# Mutations of a minibinder against an HSP90-like ATPase

The target is a histidine kinase-, DNA gyrase B-, and HSP90-like ATPase from Streptosporangiales, or possibly one domain of it.

Target sequence: MIGKIANGPASTCGGGLATGSTGGAADGGFAVALRRCLDEWSRRTGIAVETWALPAGEVPLRAARAVPAAIREALTLAGRETAAVSLVSVAVTGGAGGLRMTVSDNGAGLPVDESGPEVMAMRAAFAAVGGTISVRAVPGEGTTVTGVLPPRRPGRRRP

Starting 94-residue minibinder: STRLEFIKRLFKLLDRKSDPEVLAEIRVSRKSILDEIMELLRESGPEEEGKQIFSRAEKRIVKLDKELNGSSEASKRRALRELFKIIRFLLAAV

Co-folded model of the target and the binder:
């Protein structure tokens, strides 16, 4: 039970995609699996989730690994403020040409522990695939996590 | 750019939202604000995901604009705060 509780809500969201997003074409792929994880988290916590955009098709493997892992950690942070957070807004845009992930809550915007396990884990997940994470808390407005995977551009030199 | 300076000025106005003169200025400028947000959304992102974001933003902004026109001062401040959150989300998401 300890492993389930410690990683249950966030792990279910990220864990459902950890099997290589094998939801496949039959199940609608990455976006369907992610939406299912978000809905499960929403039911469990009572916090509404509003999805503004999800990729229509498959995403590169690096995104399929990094995005669910980072969303799991961002949801864990938001879930610690259940009395203050009533809405989380999510957008995942892009694909083969680069990707951006945004998770924003309407909580208290308390200072973020940059050395905390959730922030370190989401930064590590994106860094492992060449991306970056930004976390910005605004007092009274909430916290926004942004992840960016730049486009892969095979070229002789970078612009 | 001109759009970046507009957004910076909007942030300053929203930070001072308790000032009656700022609220009056935002009310007068709200259509221009909504138009700039819509233009930002059109300039950004992959076509399909941009359309999803644009549609949701348009619906939310139209609803907030209605609240800005016909509500008490407290409701107008809430709508402006919601508009600020939407702007911040869109700037992060696109």
């Amino acid at each position: 039970m300890i492993g389930k509780i410690a990683n249950g809500p966030a792990s279910t969201c990220g864990g459902g995609l950890a099997t290589g997003s094998t939801g496949g074409a039959a199940d609608g792929g990455f976006a369907v699996a992610l939406r299912r994880c978000l809905d499960e988290w929403s039911r469990r916590t009572g916090i509404a989730v509003e999805t503004w955009a999800l990729p229509a098709g498959e995403v590169p493997l690096r995104a399929a690994r990094a995005v669910p892992a980072a969303i799991r950690e961002a949801l864990t942070l938001a879930g610690r403020e259940t009395a203050a957070v009533s809405l989380v807004s999510v957008a995942v845009t892009g694909g083969a040409g680069g990707l951006r992930m945004t998770v924003s809550d309407n909580g208290a915007g308390l200072p973020v522990d940059e050395s905390g396990p959730e922030v370190m884990a989401m930064r590590a997940a994106f860094a492992a695939v060449g991306g970056t994470i930004s976390v910005r808390a605004v007092p009274g407005e909430g916290t926004t996590v942004t992840g960016v995977l730049p486009p892969r551009r095979p070229g002789r030199r970078r612009p | 750019s001109t759009r970046l300076e507009f957004i910076k000025r909007l942030f300053k106005l929203l930070d001072r939202k308790s000032d009656p003169e700022v609220l009056a200025e935002i009310r007068v400028s709200r259509k221009s604000i909504l138009d700039e947000i819509m233009e930002l959304l059109r300039e950004s992102g992959p076509e399909e995901e941009g359309k999803q974001i644009f549609s949701r933003a348009e619906k939310r902004i139209v609803k907030l604009d209605k609240e800005l026109n016909g509500s008490s001062e407290a409701s107008k401040r809430r709508a402006l705060r919601e508009l600020f959150k939407i702007i911040r989300f869109l700037l992060a998401a696109v």

The site lies mainly on the target's β-strands and the loops beside them. Binder helix 3 runs along target residues Glu50 to Pro55, while helix 4 reaches from target Trp52 across the strands toward Val138 and Glu141. All structures and binding outcomes here are computed predictions, not assay results. The starting design is the first lead.

## 1. Phe84His/Phe89Gly

Here Phe84His/Phe89Gly sharply lowers predicted binding, and the lead is unchanged. In helix 4, Phe89 rests against target Trp52, Ser89, Val90, Ala91, Thr102 and Ser104, whereas Phe84 only grazes target Glu141. The variant cannot be placed reliably on the target. Glycine removes a broadly packed ring and tends to destabilize helices, making it the likelier cause, but neither mutation is tested alone.

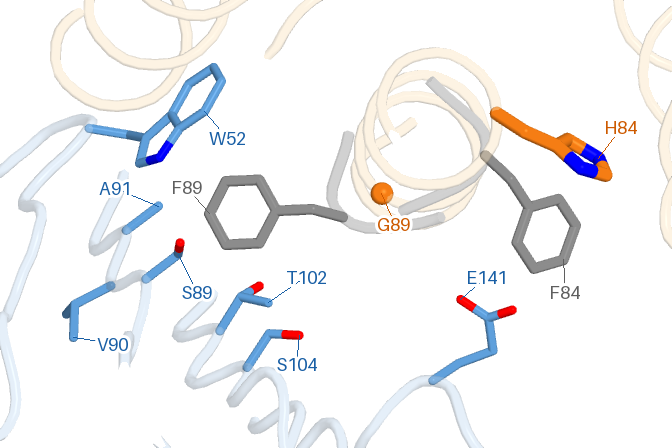
Phe84His/Phe89Gly laid onto the earlier pose, with old side chains gray, new ones orange, and target residues including Trp52, Thr102 and Glu141 blue. The close-ups each come from a single predicted structure, whose polar contacts are dashed; the text counts only contacts that most of the models share.

## 2. Glu49Ser

The Glu49Ser variant is predicted to engage the target about as strongly as the current lead, and is not kept. Glu49, in helix 3, touches target Pro55 and Thr93. The shorter serine reaches only Thr93, and binder Pro46 leaves target Gly94. These lost contacts seem dispensable in this background.

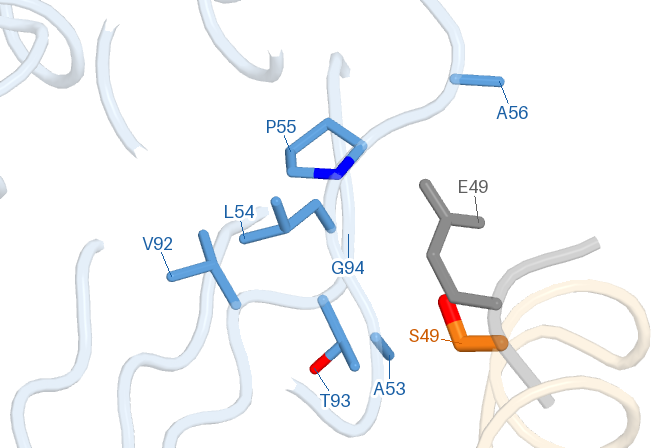
Glu49Ser with target residues Ala53 to Ala56 and Val92 to Gly94.

## 3. Ala57Tyr

Ala57Tyr, when placed in the current lead, shifts predicted binding very unfavorably and is dropped. Ala57, in helix 3, sits just within reach of target Trp52, and with tyrosine no dependable binding pose emerges. The bulky ring probably lacks room beside the tryptophan.

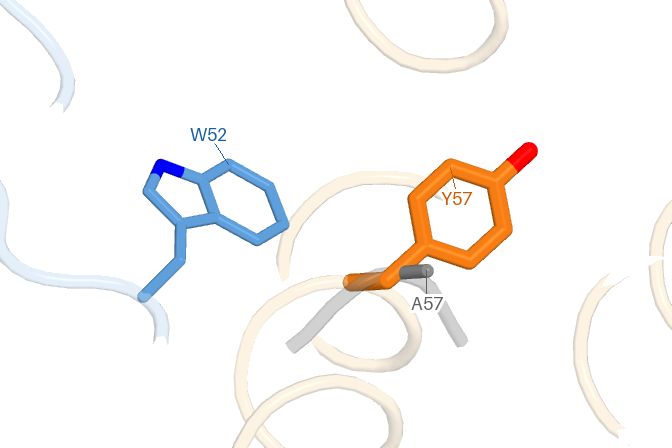
Ala57Tyr with target Trp52.

## 4. Lys85Gln

What Lys85Gln does is boost predicted binding, and this design becomes the current lead. Lys85, in helix 4, lies against target Glu141. Glutamine instead hydrogen-bonds to the Glu141 backbone and touches target Asn106, while binder Lys17 comes into contact with Glu141. A neutral amide may suit this spot better than a lysine that forms no salt bridge.

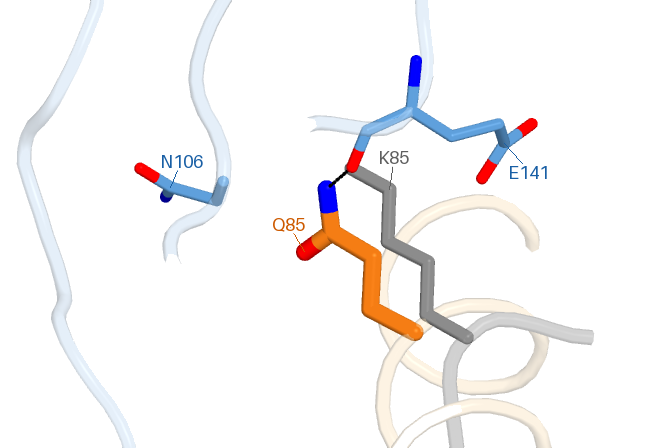
Lys85Gln with target Asn106 and Glu141.

## 5. Arg56Val

The helix 3 mutation Arg56Val strengthens predicted binding and is carried forward. Arginine forms a salt bridge with target Glu50, hydrogen-bonds to the Thr51 backbone and touches Trp52. Valine gives up both polar bonds and simply sits against Glu50 and Trp52. Binder Ala57 now also meets Trp52, and binder Arg88 meets target Glu141. The compact side chain may let the helix settle closer to the tryptophan, outweighing the lost bonds.

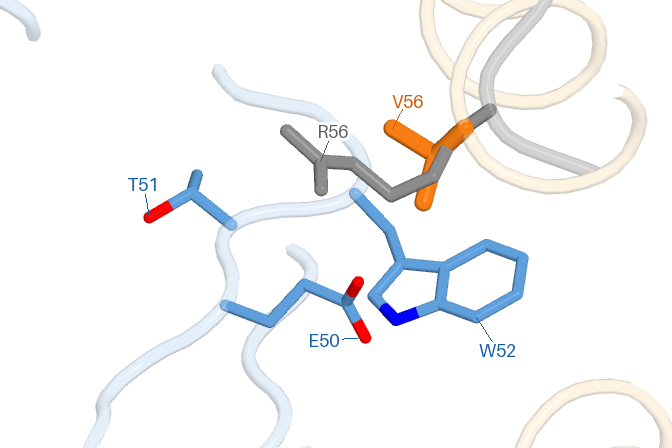
Arg56Val with target Glu50, Thr51 and Trp52.

## 6. Leu90Gln

Here Leu90Gln greatly lowers computed binding and is discarded. Leu90, in helix 4, contacts target Trp52, but glutamine makes no lasting contact. Binder Pro46 and Val56 also part from target Gly94 and Glu50, respectively, and binder Gln52 loses its hydrogen bond to the target Leu54 backbone. A polar group in this hydrophobic cluster appears to loosen the wider interface.

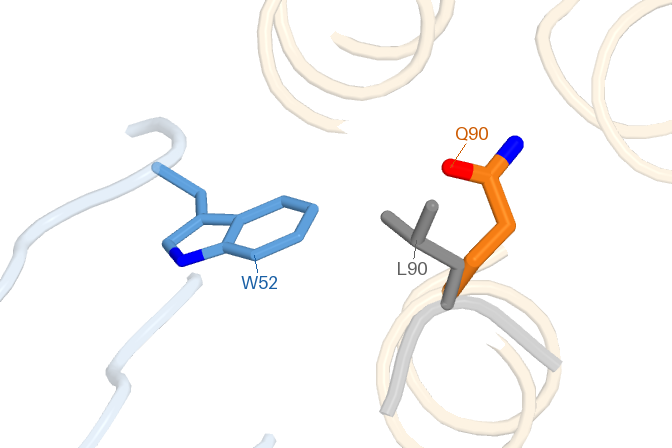
Leu90Gln with target Trp52.

## 7. Leu90Ile

The Leu90Ile variant is expected to engage the target less strongly than the current lead, so leucine stays. Isoleucine retains the contact with target Trp52, and the backbone of binder Ala93 gains a hydrogen bond to target Thr93, so the contacts do not explain the decline. The penalty is smaller than for glutamine, suggesting that both hydrophobicity and leucine's shape matter.

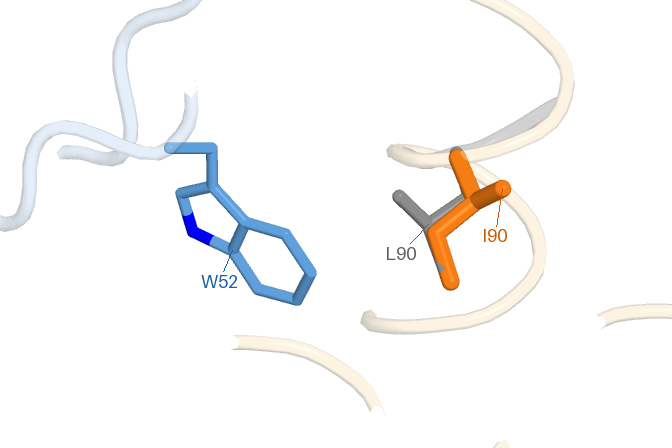
Leu90Ile with target Trp52.

## 8. Val94Gln

Placed in the current lead, Val94Gln causes a large unfavorable shift in modelled binding and is not adopted. The C-terminal valine only brushes target Arg100. Glutamine hydrogen-bonds to Arg100 through its own backbone, binder Gln85 gains a bond to the target Asp105 backbone, and binder Pro46 loses target Gly94. These changes do not readily account for so large a drop.

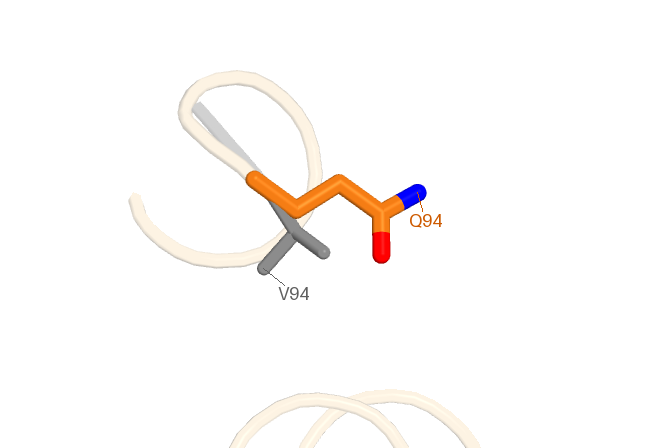
Val94Gln, with no target residue near enough to draw.

## 9. Lys17Leu

The effect of Lys17Leu is to reduce predicted binding, leaving the lead in place. From a binder loop, Lys17 touches target Glu141 and forms a salt bridge with it, whereas leucine holds no stable contact. Binder Arg88 also loses its packing against Glu141. New contacts from binder Phe84 to Glu141 and binder Ala93 to target Thr102 apparently cannot replace the charge pair.

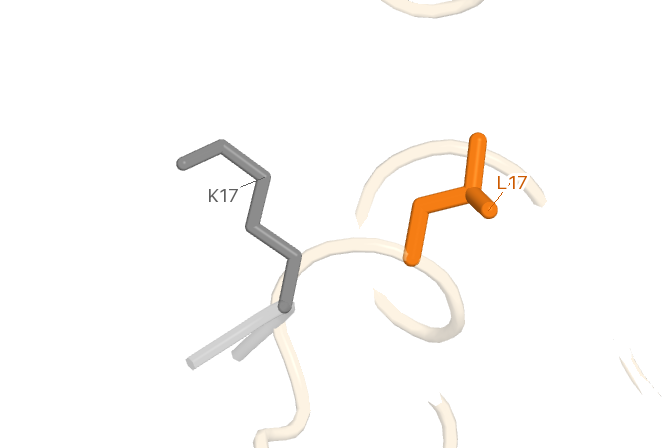
Lys17Leu, with the old binder laid onto the new pose and no target residue in drawing range.

## 10. Ser44Ile

The helix 2 mutation Ser44Ile weakens predicted binding and is set aside. Serine lightly touches target Gly94 and Gly95, while isoleucine has no persistent partner. Binder Ala93 gains target Thr102, but binder Pro46 and Arg88 lose their packing against target Gly94 and Glu141, respectively. A larger, β-branched residue may disturb the neighboring loop that carries Pro46.

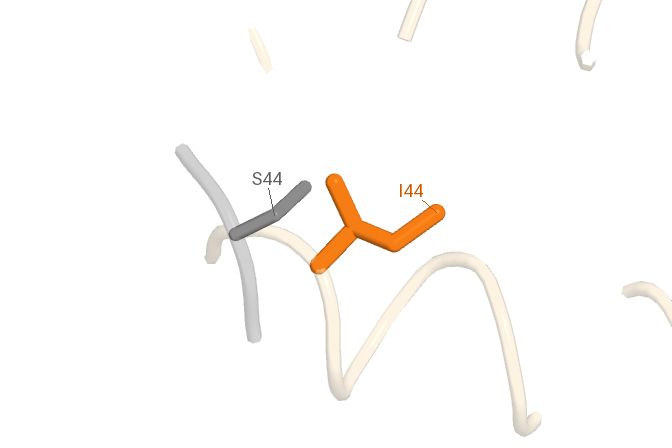
Ser44Ile, with the old binder laid onto the new pose and no target residue close enough to show.

## 11. Val94Asp

Here Val94Asp steeply lowers predicted binding, and valine is retained. Like valine, aspartate only skims target Arg100, forming no salt bridge, while the backbone of binder Ala92 gains a hydrogen bond to target Thr102. The contacts again leave the loss unexplained, although two costly polar replacements suggest that this terminus prefers a nonpolar residue.

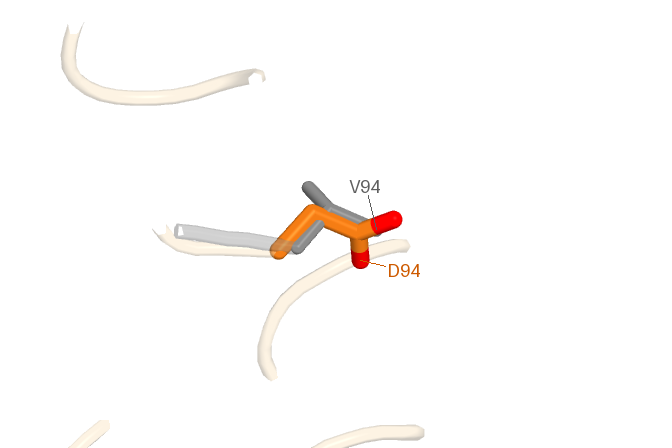
Val94Asp, with no target residue near enough to draw.

## 12. Ile7Arg/Gly45Leu

The Ile7Arg/Gly45Leu variant is predicted to engage the target more strongly than the current lead, and replaces it. Loop residue Gly45 scarcely reaches target Gly94 and Gly95, whereas leucine packs against target Thr93. In helix 1, Ile7 has no regular contact, and arginine brings a like charge near target Arg100.

Elsewhere, binder Lys17 gains a hydrogen bond to the target Pro139 backbone, binder Arg88 approaches the similarly charged target Arg136, and binder Ile86 leaves target Trp52. The leucine packing is a plausible benefit, but the two mutations are not tested separately.

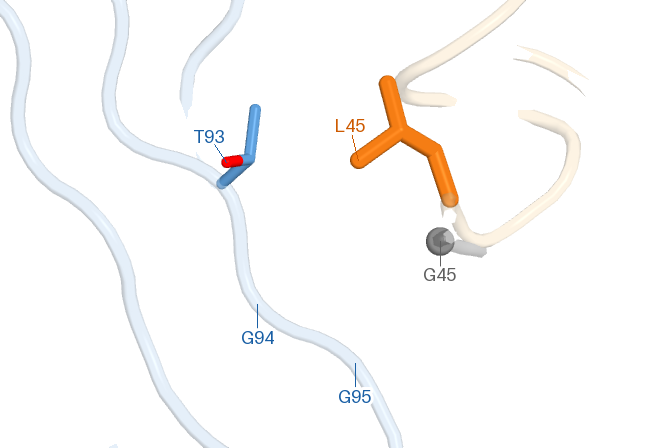
Gly45Leu with target Thr93, Gly94 and Gly95.

## 13. Arg60Lys

Arg60Lys, when placed in the current lead, leaves predicted binding about where it was and is not carried forward. Either side chain at this helix 3 position forms a salt bridge with target Glu50 and touches Trp52, and lysine also packs against Glu50. Binder Ile86 regains Trp52 as binder Ala57 loses it. The preserved charge pair probably explains the tolerance.

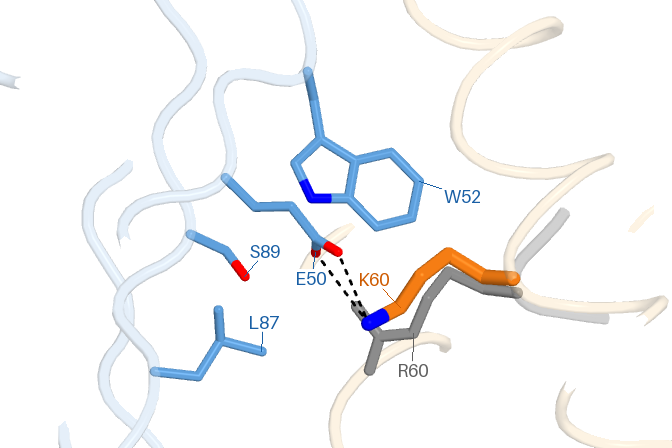
Arg60Lys with target Glu50, Trp52, Leu87 and Ser89.

## 14. Arg7Phe

What Arg7Phe does is reduce computed binding, so arginine remains. Phenylalanine removes the like charge near target Arg100 but finds no steady partner, and binder Lys17 loses its bond to the target Pro139 backbone. Position 7 may act indirectly, by influencing how helix 1 and the following loop sit. This does not establish that arginine outperforms the original isoleucine.

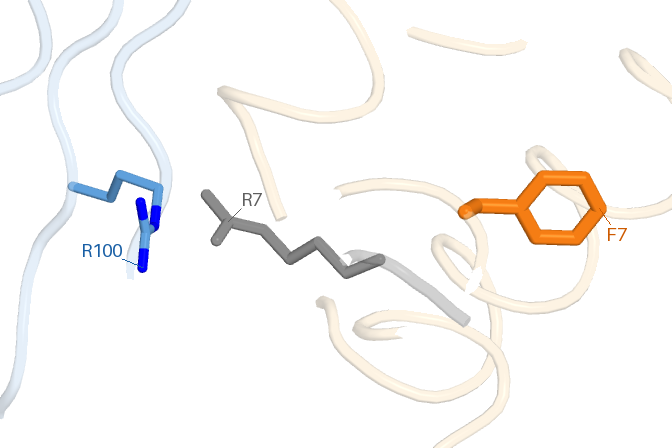
Arg7Phe with target Arg100.

## 15. Glu49Ser/Arg60Lys

The double helix 3 mutation Glu49Ser/Arg60Lys weakens predicted binding and is not kept. In the current lead, Glu49 touches target Thr93 and hydrogen-bonds to the Gly94 backbone, while serine only grazes target Ala53 and Thr93. Lys60 preserves the salt bridge to target Glu50 and the Trp52 contact. Binder Ile86 regains Trp52, but binder Lys17, Val56 and Arg88 lose their respective interactions with target Pro139, Glu50 and Arg136.

Each mutation alone is roughly neutral, but the single Glu49Ser comes from the starting design, where Glu49 lacks the Gly94 bond. The loss could therefore reflect either the newer background or the combination.

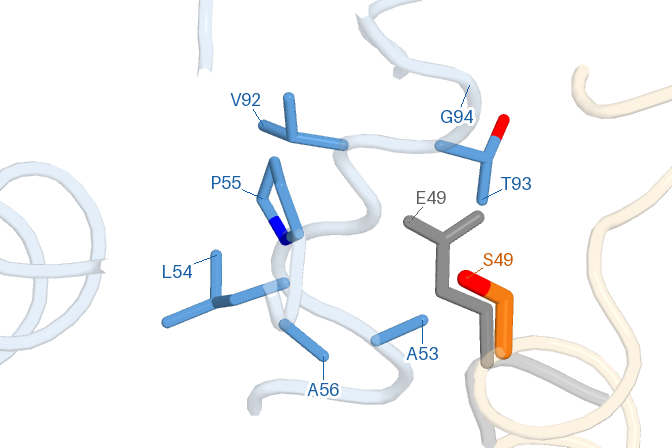
Glu49Ser with target residues Ala53 to Ala56 and Val92 to Gly94.

## Final design and target preferences

Design 12 is the best overall. It carries Ile7Arg/Gly45Leu/Arg56Val/Lys85Gln and is predicted to bind far better than the starting design, with a confidently modelled interface.

Final sequence: STRLEFRKRLFKLLDRKSDPEVLAEIRVSRKSILDEIMELLRESLPEEEGKQIFSVAEKRIVKLDKELNGSSEASKRRALRELFQIIRFLLAAV

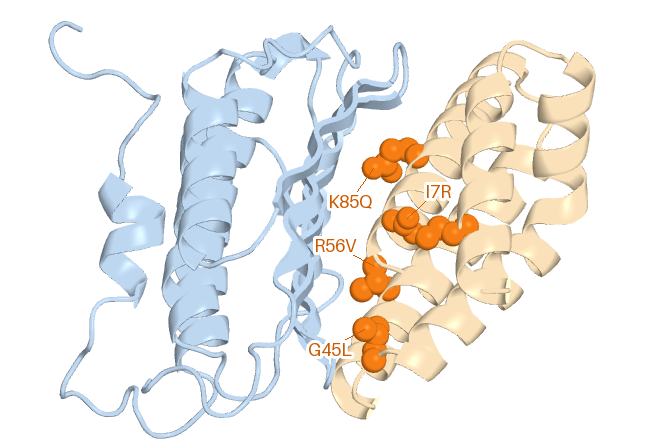
The final complex, with the target pale blue, the binder pale orange and side chains that differ from the start as orange spheres.

The predictions favor close hydrophobic packing around target Trp52, supplied by binder Ile53, a compact Val56, a small Ala57, the Phe89 ring across the strands, and leucine specifically at 90. Around this core, they favor arginine or lysine at binder position 60 for target Glu50, and lysine at 17 for target Glu141. Glutamine is preferred to lysine at binder position 85, although its contacts do not persist in the final model. Binder Leu45, Pro46 and Glu49 cover target Thr93 to Gly95, with Leu45 supported only in combination with Arg7.

In the binder, the predictions disfavor bulky replacements at 44 and 57, polar ones at 90 and 94, phenylalanine at 7, and removing Phe84 and Phe89 together. Swaps that appear neutral alone, as at 49 and 60, need checking again when combined or moved to a new lead.